# Nanobody mutations against ABC-three component system middle component 7

A tyrosine stands out from a helix of the target, ABC-three component system middle component 7 from Gammaproteobacteria. Its ring lies among the CDR1 and CDR3 residues of the starting nanobody, in a largely helical site that mixes hydrophobic and acidic side chains. Every structure and outcome here is computational, with each verdict coming from a predicted model of the interface and none from an assay.

Target sequence: MITPTKFTSLNESVLGKAPVILQALDASMSIHKLYSLVEKRFEDAGEFLYAIDVLYVLDAIQVDLVTGMVHKC

Starting nanobody: QVQLQESGGGLVQPGGSLRLSCAASGRISGLNPMSWFRQAPGKEREFVAVASSLTRLTFYADSVQGRFTVSRDDAKNTVYLQMNSLKPEDTAVYYCAIRQGPSLYSAKEYWGQGTQVTVSA

Predicted complex (target, then binder):
Amino acid sequence: MITPTKFTSLNESVLGKAPVILQALDASMSIHKLYSLVEKRFEDAGEFLYAIDVLYVLDAIQVDLVTGMVHKC
Amino acid sequence: QVQLQESGGGLVQPGGSLRLSCAASGRISGLNPMSWFRQAPGKEREFVAVASSLTRLTFYADSVQGRFTVSRDDAKNTVYLQMNSLKPEDTAVYYCAIRQGPSLYSAKEYWGQGTQVTVSA
């Protein structure tokens, strides 16, 4: 990004919306509860799950694939 | 640079089933949740279901929960929507969408052309 493009992309991108998820996540909660808290900040659940996958790759959250519980790292 | 092609739509009686497919082609890489949307005549496009590419999470609209199942075959870059217990209210054009980006910092949404599903007696 360079800087202007990256700033614009970061503010409007999934990565720019990832902090919204972290701010709503208190220790742990179900993925459905988490989405209910932030859904108005996202265009749809697809954008939300992209942000979740990004946070997961970055080790910022853990996801229990059996229970659907999300934990803040 | 990504093309999506839906298939499997058709005419079915109430209570019936259909399976939609959406094949993605072009450069498919990185994180790429795949979603289904639908649009009935005179209504806004609405979310139906999404499947994550990495964490395997799925979400469904309340109106289809328990009746529809989204799944994906990553080897074929294909997402499916199994629709059971169909109702006239499910009549719509169903669209597939994939969200991916050239990097982790941005993502773009690509849409298919849609496939018609009609549920009528």
């Amino acid at each position: 990004m360079i800087t202007p493009t990256k700033f614009t992309s970061l503010n409007e991108s999934v990565l720019g919306k990832a902090p919204v998820i972290l701010q709503a996540l208190d220790a742990s909660m179900s993925i459905h509860k988490l989405y209910s808290l932030v859904e108005k900040r996202f265009e749809d659940a697809g954008e939300f799950l992209y942000a979740i996958d990004v946070l997961y790759v970055l080790d910022a959250i853990q996801v229990d694939l059996v229970t659907g519980m999300v934990h803040k790292c | 640079q990504v093309q999506l092609q839906e298939s499997g739509g058709g005419l079915v009686q109430p209570g019936g089933s259909l399976r939609l497919s959406c094949a993605a082609s072009g450069r498919i890489s990185g994180l790429n949740p795949m979603s289904w949307f639908r649009q009935a005549p005179g209504k806004e496009r609405e979310f139906v279901a999404v499947a994550s590419s990495l964490t395997r999470l799925t979400f469904y609209a309340d109106s289809v929960q328990g009746r529809f199942t989204v799944s994906r075959d990553d080897a074929k870059n294909t997402v499916y929507l199994q629709m059971n217990s169909l109702k006239p209210e499910d009549t719509a054009v169903y669209y597939c969408a994939i969200r991916q980006g050239p990097s982790l910092y941005s993502a773009k949404e690509y849409w298919g052309q849609g496939t018609q599903v009609t549920v009528s007696a």

Residues are numbered sequentially along each chain, with no antibody numbering scheme. That tyrosine is target Tyr50, and the nanobody meets it with Leu31, Pro33, Arg99 and Ala107. CDR2 runs across target Leu49 and Asp53, while framework residues Phe37 and Phe47 reach target Asp44 and Ala45. Each mutant is compared with its parent, the best design up to that point, and all mutations are in the nanobody.

## Val50Leu

Val50Leu is expected to reduce affinity sharply. In the parent, this CDR2 valine rests against target Ala45, Gly46 and Leu49. Alanine and glycine let a partner come very near the helix backbone, so there may be no room for a longer side chain. The mutant cannot be placed reliably on the target, which leaves that explanation an inference. Valine stays.

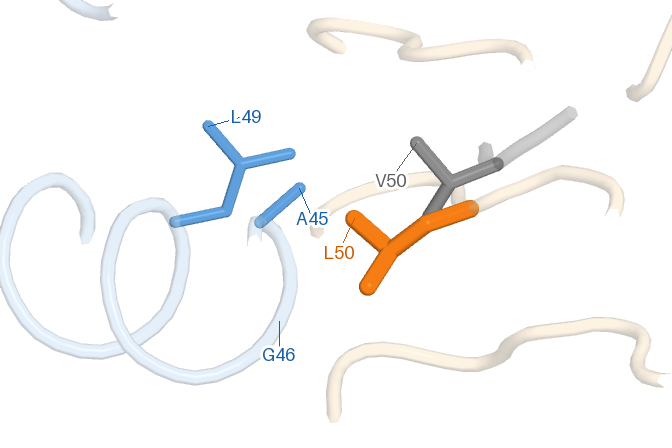
Val50Leu beside target Ala45, Gly46 and Leu49, with the old side chain in gray, the new one in orange and target residues in blue. Only one of the repeated predictions is pictured each time, with dashes for its possible hydrogen bonds; some don't hold up in repeat predictions, and the text doesn't count them.

## Leu31Ile/Ser52Thr

Leu31Ile/Ser52Thr is predicted to be tolerated, with no clear gain. In CDR1, isoleucine keeps the leucine's contacts with target Tyr50, Asp53 and Val54 but no longer reaches Val57. In CDR2, threonine touches target Asp53 as well as the serine's partner, Leu49. Nanobody Tyr105 also picks up target Leu58. Both mutations are conservative and the small shifts may cancel out. Neither is kept.

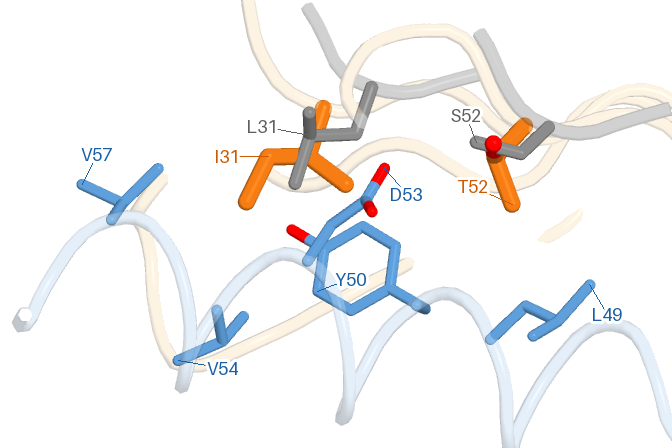
Leu31Ile/Ser52Thr with target Leu49, Tyr50, Asp53, Val54 and Val57.

## Ser53Arg/Ser103Gly

With Ser53Arg/Ser103Gly, predicted affinity increases. The CDR2 serine only grazes target Asp53, and the arginine replacing it has no consistent partner, so no salt bridge explains the gain. In CDR3, a serine that brushes target Tyr50 gives way to a glycine whose backbone hydrogen-bonds to it, and neighboring Leu104 gains target Leu58.

Glycine's flexibility may let the loop settle closer, while arginine could offer a general attraction to the acidic surface. The two effects cannot be separated here. Both mutations enter the parent.

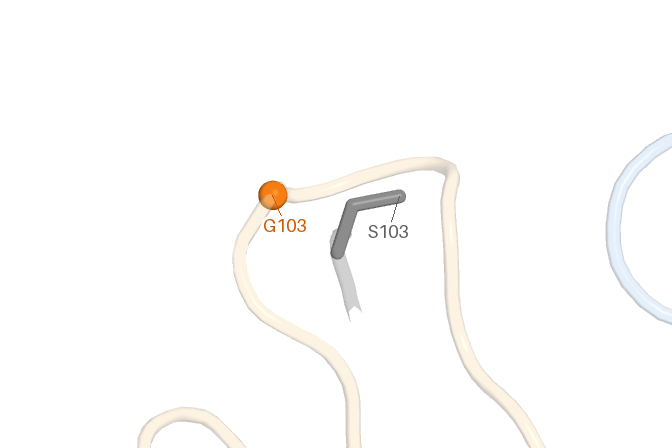
Ser103Gly, with no target residue near enough to be drawn.

## Phe59Asn

Phe59Asn leaves predicted affinity about level. This is surprising, because the CDR2 phenylalanine lies in a broad, mostly hydrophobic patch formed by target Ile31, His32, Tyr35, Ala45, Phe48 and Leu49, of which asparagine retains only Tyr35 and Ala45.

Elsewhere in CDR2, Leu54 and Thr55 gain backbone hydrogen bonds to target Asp53, while Ser52 trades its hydrogen bond to that aspartate for contact with target Leu49. This rearrangement may make up for the missing ring. The parent keeps phenylalanine.

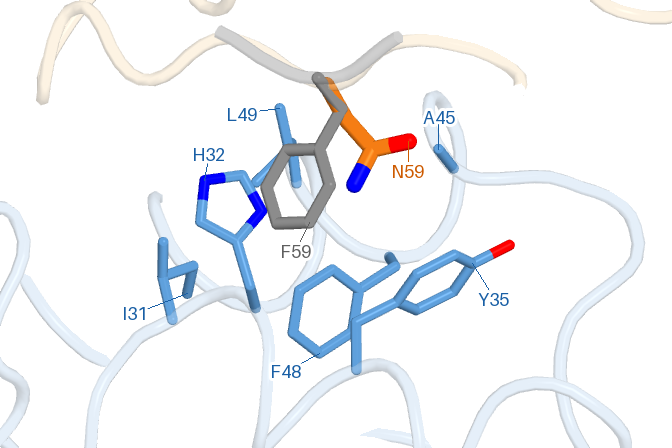
Phe59Asn among target Ile31, His32, Tyr35, Ala45, Phe48 and Leu49.

## Phe59Ala

Phe59Ala comes out far behind in the prediction. Of the whole patch that the ring covers, alanine only skims target Ala45 and Leu49. Unlike asparagine, it does not reach target Tyr35 and brings no new hydrogen bonds elsewhere. Nanobody Glu109 moves away from the like charge of target Asp44, but that relief evidently falls short. A methyl group probably leaves too much of the patch uncovered, and the mutation is dropped.

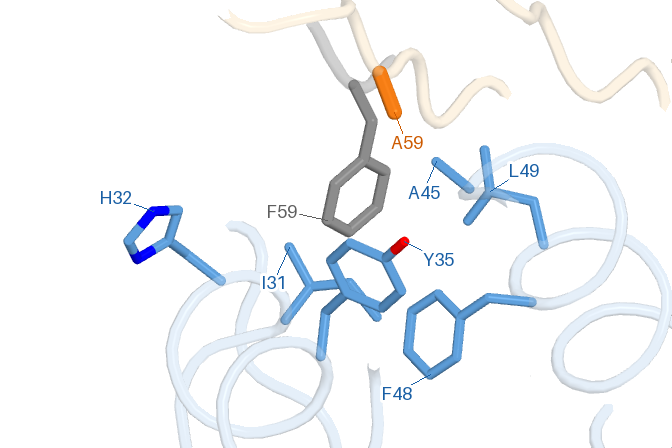
Phe59Ala at the patch formed by target Ile31, His32, Tyr35, Ala45, Phe48 and Leu49.

## Ser106Glu

Ser106Glu is expected to enhance affinity. Neither serine nor glutamate at this CDR3 position holds a steady contact with the target. The changes appear next door, where the backbone of Leu104 gains a hydrogen bond to target Tyr50 and Tyr105 gains contact with target Val54. The benefit therefore seems indirect, perhaps a loop shape that presents these residues better to the helix. Glu106 is carried forward.

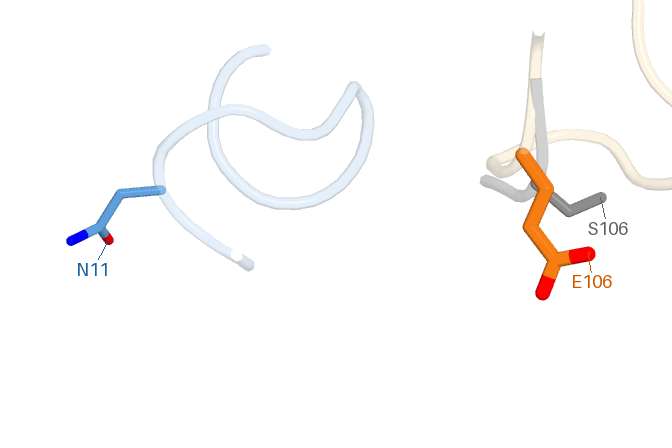
Ser106Glu with target Asn11.

## Arg99Val/Gly103Ser

Predicted affinity decreases with Arg99Val/Gly103Ser. The CDR3 arginine forms a salt bridge with target Asp44 and lies along Gly46, Glu47 and Tyr50. Valine keeps Tyr50 and finds target Leu10, but offers the acidic residues no charge. Gly103 only brushes target Tyr50 in this parent, and the restored serine has no stable contact.

Nanobody Tyr105 also loses target Val54, and Leu57 loses target Val63. New contacts from Phe47, Thr55 and Lys108 do not appear to compensate. The broken salt bridge is a plausible cause, although the serine may contribute. The parent is unchanged.

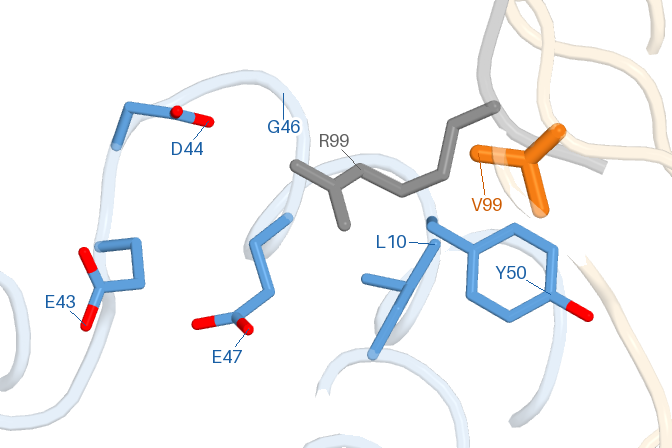
Arg99Val with target Leu10, Glu43, Asp44, Gly46, Glu47 and Tyr50.

## Leu57Arg

Leu57Arg is predicted to be advantageous. The CDR2 leucine contacts target Ile31, Leu49 and Val63. Arginine gives up Val63 but holds the other two, reaches target Gly68 and hydrogen-bonds to the backbone of target Leu65. Its long aliphatic stem can stand in for leucine while its polar tip engages the target loop, which likely accounts for the gain.

Nearby, nanobody Arg56 now rests on target Leu65, and the backbone of Thr58 hydrogen-bonds to target His32. Framework Phe47 gains target Asp44 as well. This mutant becomes the parent.

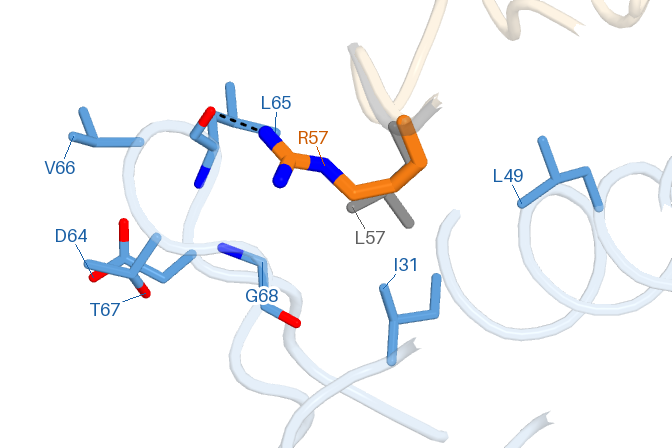
Leu57Arg with target Ile31, Leu49 and the stretch from Asp64 to Gly68.

## Arg57Thr/Phe59Trp

Arg57Thr/Phe59Trp is predicted to be severely damaging. Threonine still touches target Ile31 and Leu49, but loses Gly68 and the hydrogen bond to the Leu65 backbone. Tryptophan keeps target Ile31, His32, Tyr35 and Ala45 while losing Phe48 and Leu49, which suggests that the larger ring cannot sit as deeply. Between them, Thr58 loses its backbone hydrogen bond to target His32. Either mutation could be responsible, and neither is kept.

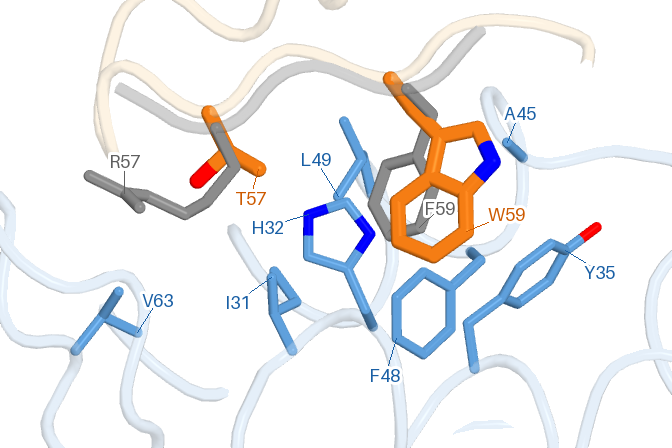
Arg57Thr/Phe59Trp with target Ile31, His32, Tyr35, Phe48, Leu49 and Val63.

## Arg56Gly/Thr58Pro

For Arg56Gly/Thr58Pro, predicted affinity falls steeply. Glycine removes the side chain that rests on target Leu65, while proline preserves the backbone hydrogen bond to target His32. The unmutated Arg57 between them loses both target Leu49 and its bond to the Leu65 backbone, and CDR1 Leu31 loses target Val54.

Placing a very flexible residue and a rigid one on either side of Arg57 may reshape this part of CDR2. New CDR3 contacts with target Leu10 and Leu15 do not rescue the mutant, so the parent stands.

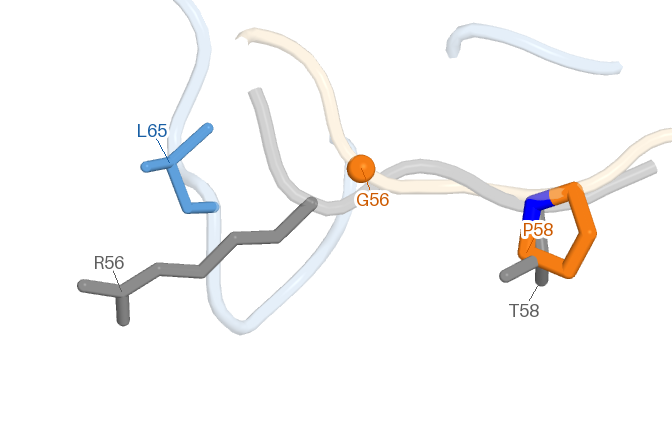
Arg56Gly/Thr58Pro next to target Leu65.

## Phe59Tyr

Phe59Tyr is expected to reduce affinity greatly. Although it adds only a hydroxyl, the ring loses target Ile31, Phe48 and Leu49 and keeps just His32, Tyr35 and Ala45. The backbone bond from Thr58 to target His32 disappears too. The hydroxyl probably finds neither room nor a partner in the hydrophobic part of the patch.

Asparagine, tolerated in an earlier parent, also misses those hydrophobic residues, so lost contacts cannot be the whole explanation. A small polar group may be accommodated where an enlarged ring displaces the loop. Phenylalanine is retained.

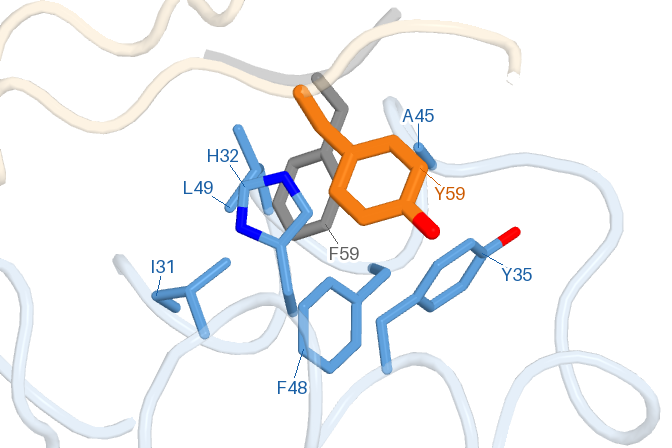
Phe59Tyr with target Ile31, His32, Tyr35, Ala45, Phe48 and Leu49.

## Ser52Thr/Gly101Thr

Ser52Thr/Gly101Thr comes out well behind in the prediction, by a large margin. In the parent, Ser52 hydrogen-bonds to target Asp53 and CDR3 Gly101 lightly touches target Tyr50. The mutant's binding mode is too uncertain to read new contacts from it.

Ser52Thr was tolerated alongside Leu31Ile, which casts suspicion on Gly101Thr: a branched residue may not fit a turn made by glycine. The parent has changed since then, however, so the threonine at 52 is not cleared. Both mutations are discarded.

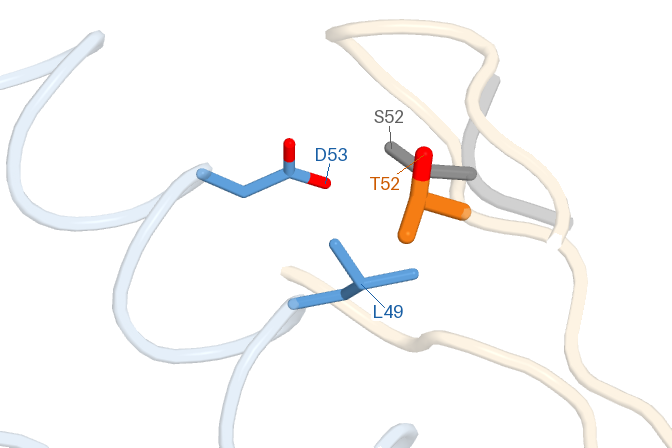
Ser52Thr beside target Leu49 and Asp53.

## Pro33Arg/Gly103Val

Pro33Arg/Gly103Val is expected to cause a large loss of affinity. CDR1 Pro33 nestles against target Leu49 and Tyr50, and Gly103 sits at the edge of that tyrosine. No dependable complex emerges for the mutant. A long, charged arginine could crowd the hydrophobic spot that proline fills, and valine could restrict CDR3, but their shares are unknown. Proline and glycine remain.

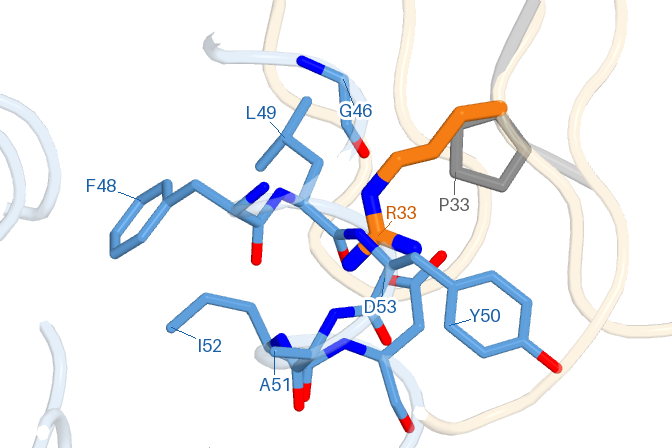
Pro33Arg laid onto the parent's pose, with target residues including Gly46, Leu49, Tyr50 and Asp53.

## Tyr105Trp

Tyr105Trp is predicted to be neutral for affinity. The CDR3 tyrosine lies on target Leu15, Val54 and Leu58. Tryptophan keeps these partners and adds target Val14, with which it also forms a backbone-to-backbone hydrogen bond. This hydrophobic patch appears to have room for either ring, though the contacts do not explain why the additions bring no benefit. The parent keeps tyrosine.

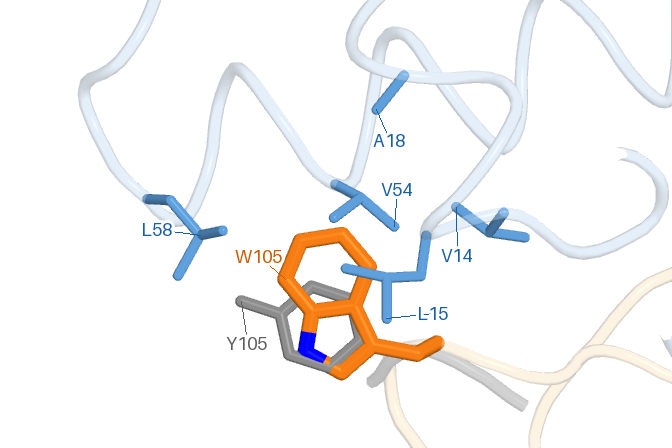
Tyr105Trp with target Val14, Leu15, Ala18, Val54 and Leu58.

## Arg99Gln

Arg99Gln comes out behind in the prediction. Glutamine is shorter and uncharged, so the salt bridge with target Asp44 goes, and only glancing contact remains with Asp44, Gly46, Glu47 and Tyr50. This single mutation isolates position 99 and agrees with the valine-containing mutant. Arginine's reach and positive charge both seem to suit this acidic corner, and it stays.

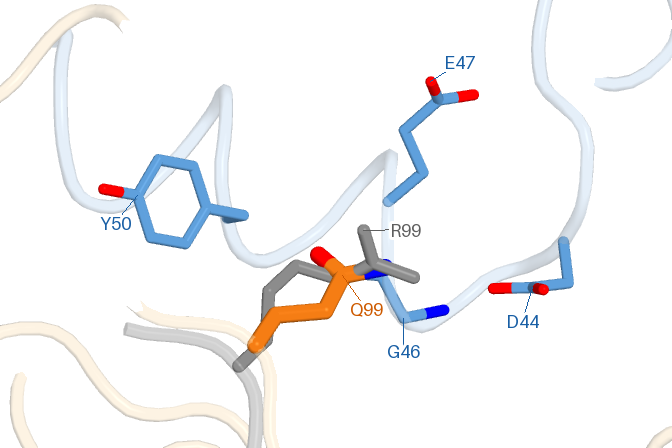
Arg99Gln with target Asp44, Gly46, Glu47 and Tyr50.

## Glu109Leu

Predicted affinity is essentially unchanged by Glu109Leu. The CDR3 glutamate sits near the like charge of target Asp44, and leucine removes that repulsion while scarcely touching the aspartate. Nanobody Phe47 loses Asp44, Arg57 replaces Arg56 against target Leu65, and backbone bonds from Leu54 and Thr55 replace the Ser52 hydrogen bond to target Asp53. The repulsion may be weak, or these shifts may offset its removal. The mutation is not adopted.

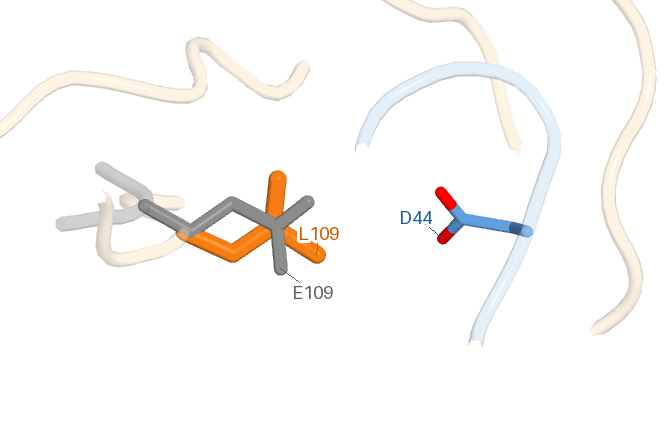
Glu109Leu beside target Asp44.

## Pro33Phe/Leu54Asp

Pro33Phe/Leu54Asp is predicted to be highly damaging. In the parent, Pro33 fits against target Leu49 and Tyr50, and CDR2 Leu54 lies on target Asp53 and Tyr56. The model gives no trustworthy placement for the mutant. Phenylalanine may be too bulky for the proline's spot, as arginine may have been, while aspartate would replace a hydrophobic contact with a negative charge beside target Asp53. Neither effect is isolated, and the parent is kept.

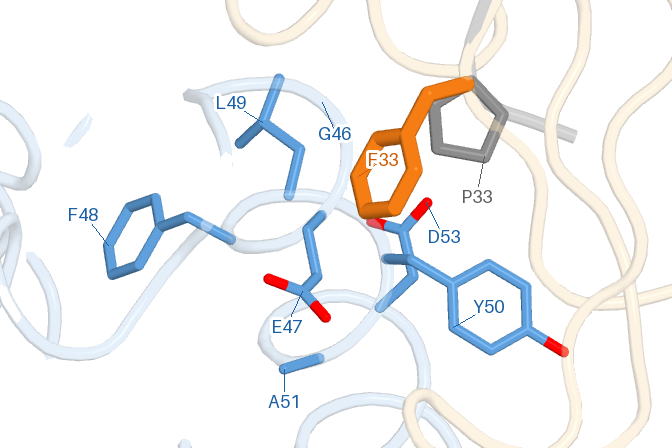
Pro33Phe laid onto the parent's pose, with target residues including Gly46, Glu47, Leu49, Tyr50 and Asp53.

## The resulting design

The best design carries Ser53Arg/Leu57Arg/Ser103Gly/Ser106Glu. It comes out far ahead of the starting nanobody in the prediction, and its interface is modelled with confidence.

Final nanobody: QVQLQESGGGLVQPGGSLRLSCAASGRISGLNPMSWFRQAPGKEREFVAVASRLTRRTFYADSVQGRFTVSRDDAKNTVYLQMNSLKPEDTAVYYCAIRQGPGLYEAKEYWGQGTQVTVSA

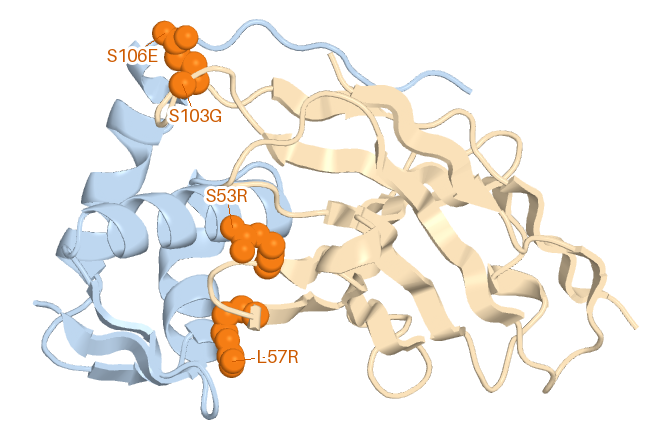
The final complex, with the target in pale blue, the nanobody in pale orange and the side chains that differ from the start as orange spheres.

## What this target wants from a binder

The predictions favor a close fit along the target helix that runs through Ala45, Leu49, Tyr50 and Asp53. Compact nanobody residues suit it, namely Val50 and Pro33, with Ser52 and Thr55 offering hydrogen bonds to target Asp53. Nanobody Leu31, Leu54 and Leu104 supply hydrophobic cover, and either tyrosine or tryptophan serves at 105, over target Leu15, Val54 and Leu58.

On the flanks, the models favor arginine at nanobody 99 to pair with target Asp44, and arginine at 57 to cross the hydrophobic surface and reach the backbone of target Leu65. Phenylalanine at 59 covers the patch between target Ile31 and Leu49 most fully, although asparagine is tolerated in an earlier parent. Glu106 appears to help through CDR3 shape, and Arg53 and Gly103 are supported only as a pair.

The predictions argue against leucine at nanobody 50, alanine or tyrosine at 59, and loss of the charge at 99. Evidence from double mutants also advises caution with tryptophan at 59, bulk at 33, negative charge at 54, branched residues in place of Gly101 or Gly103, and backbone changes around Arg57.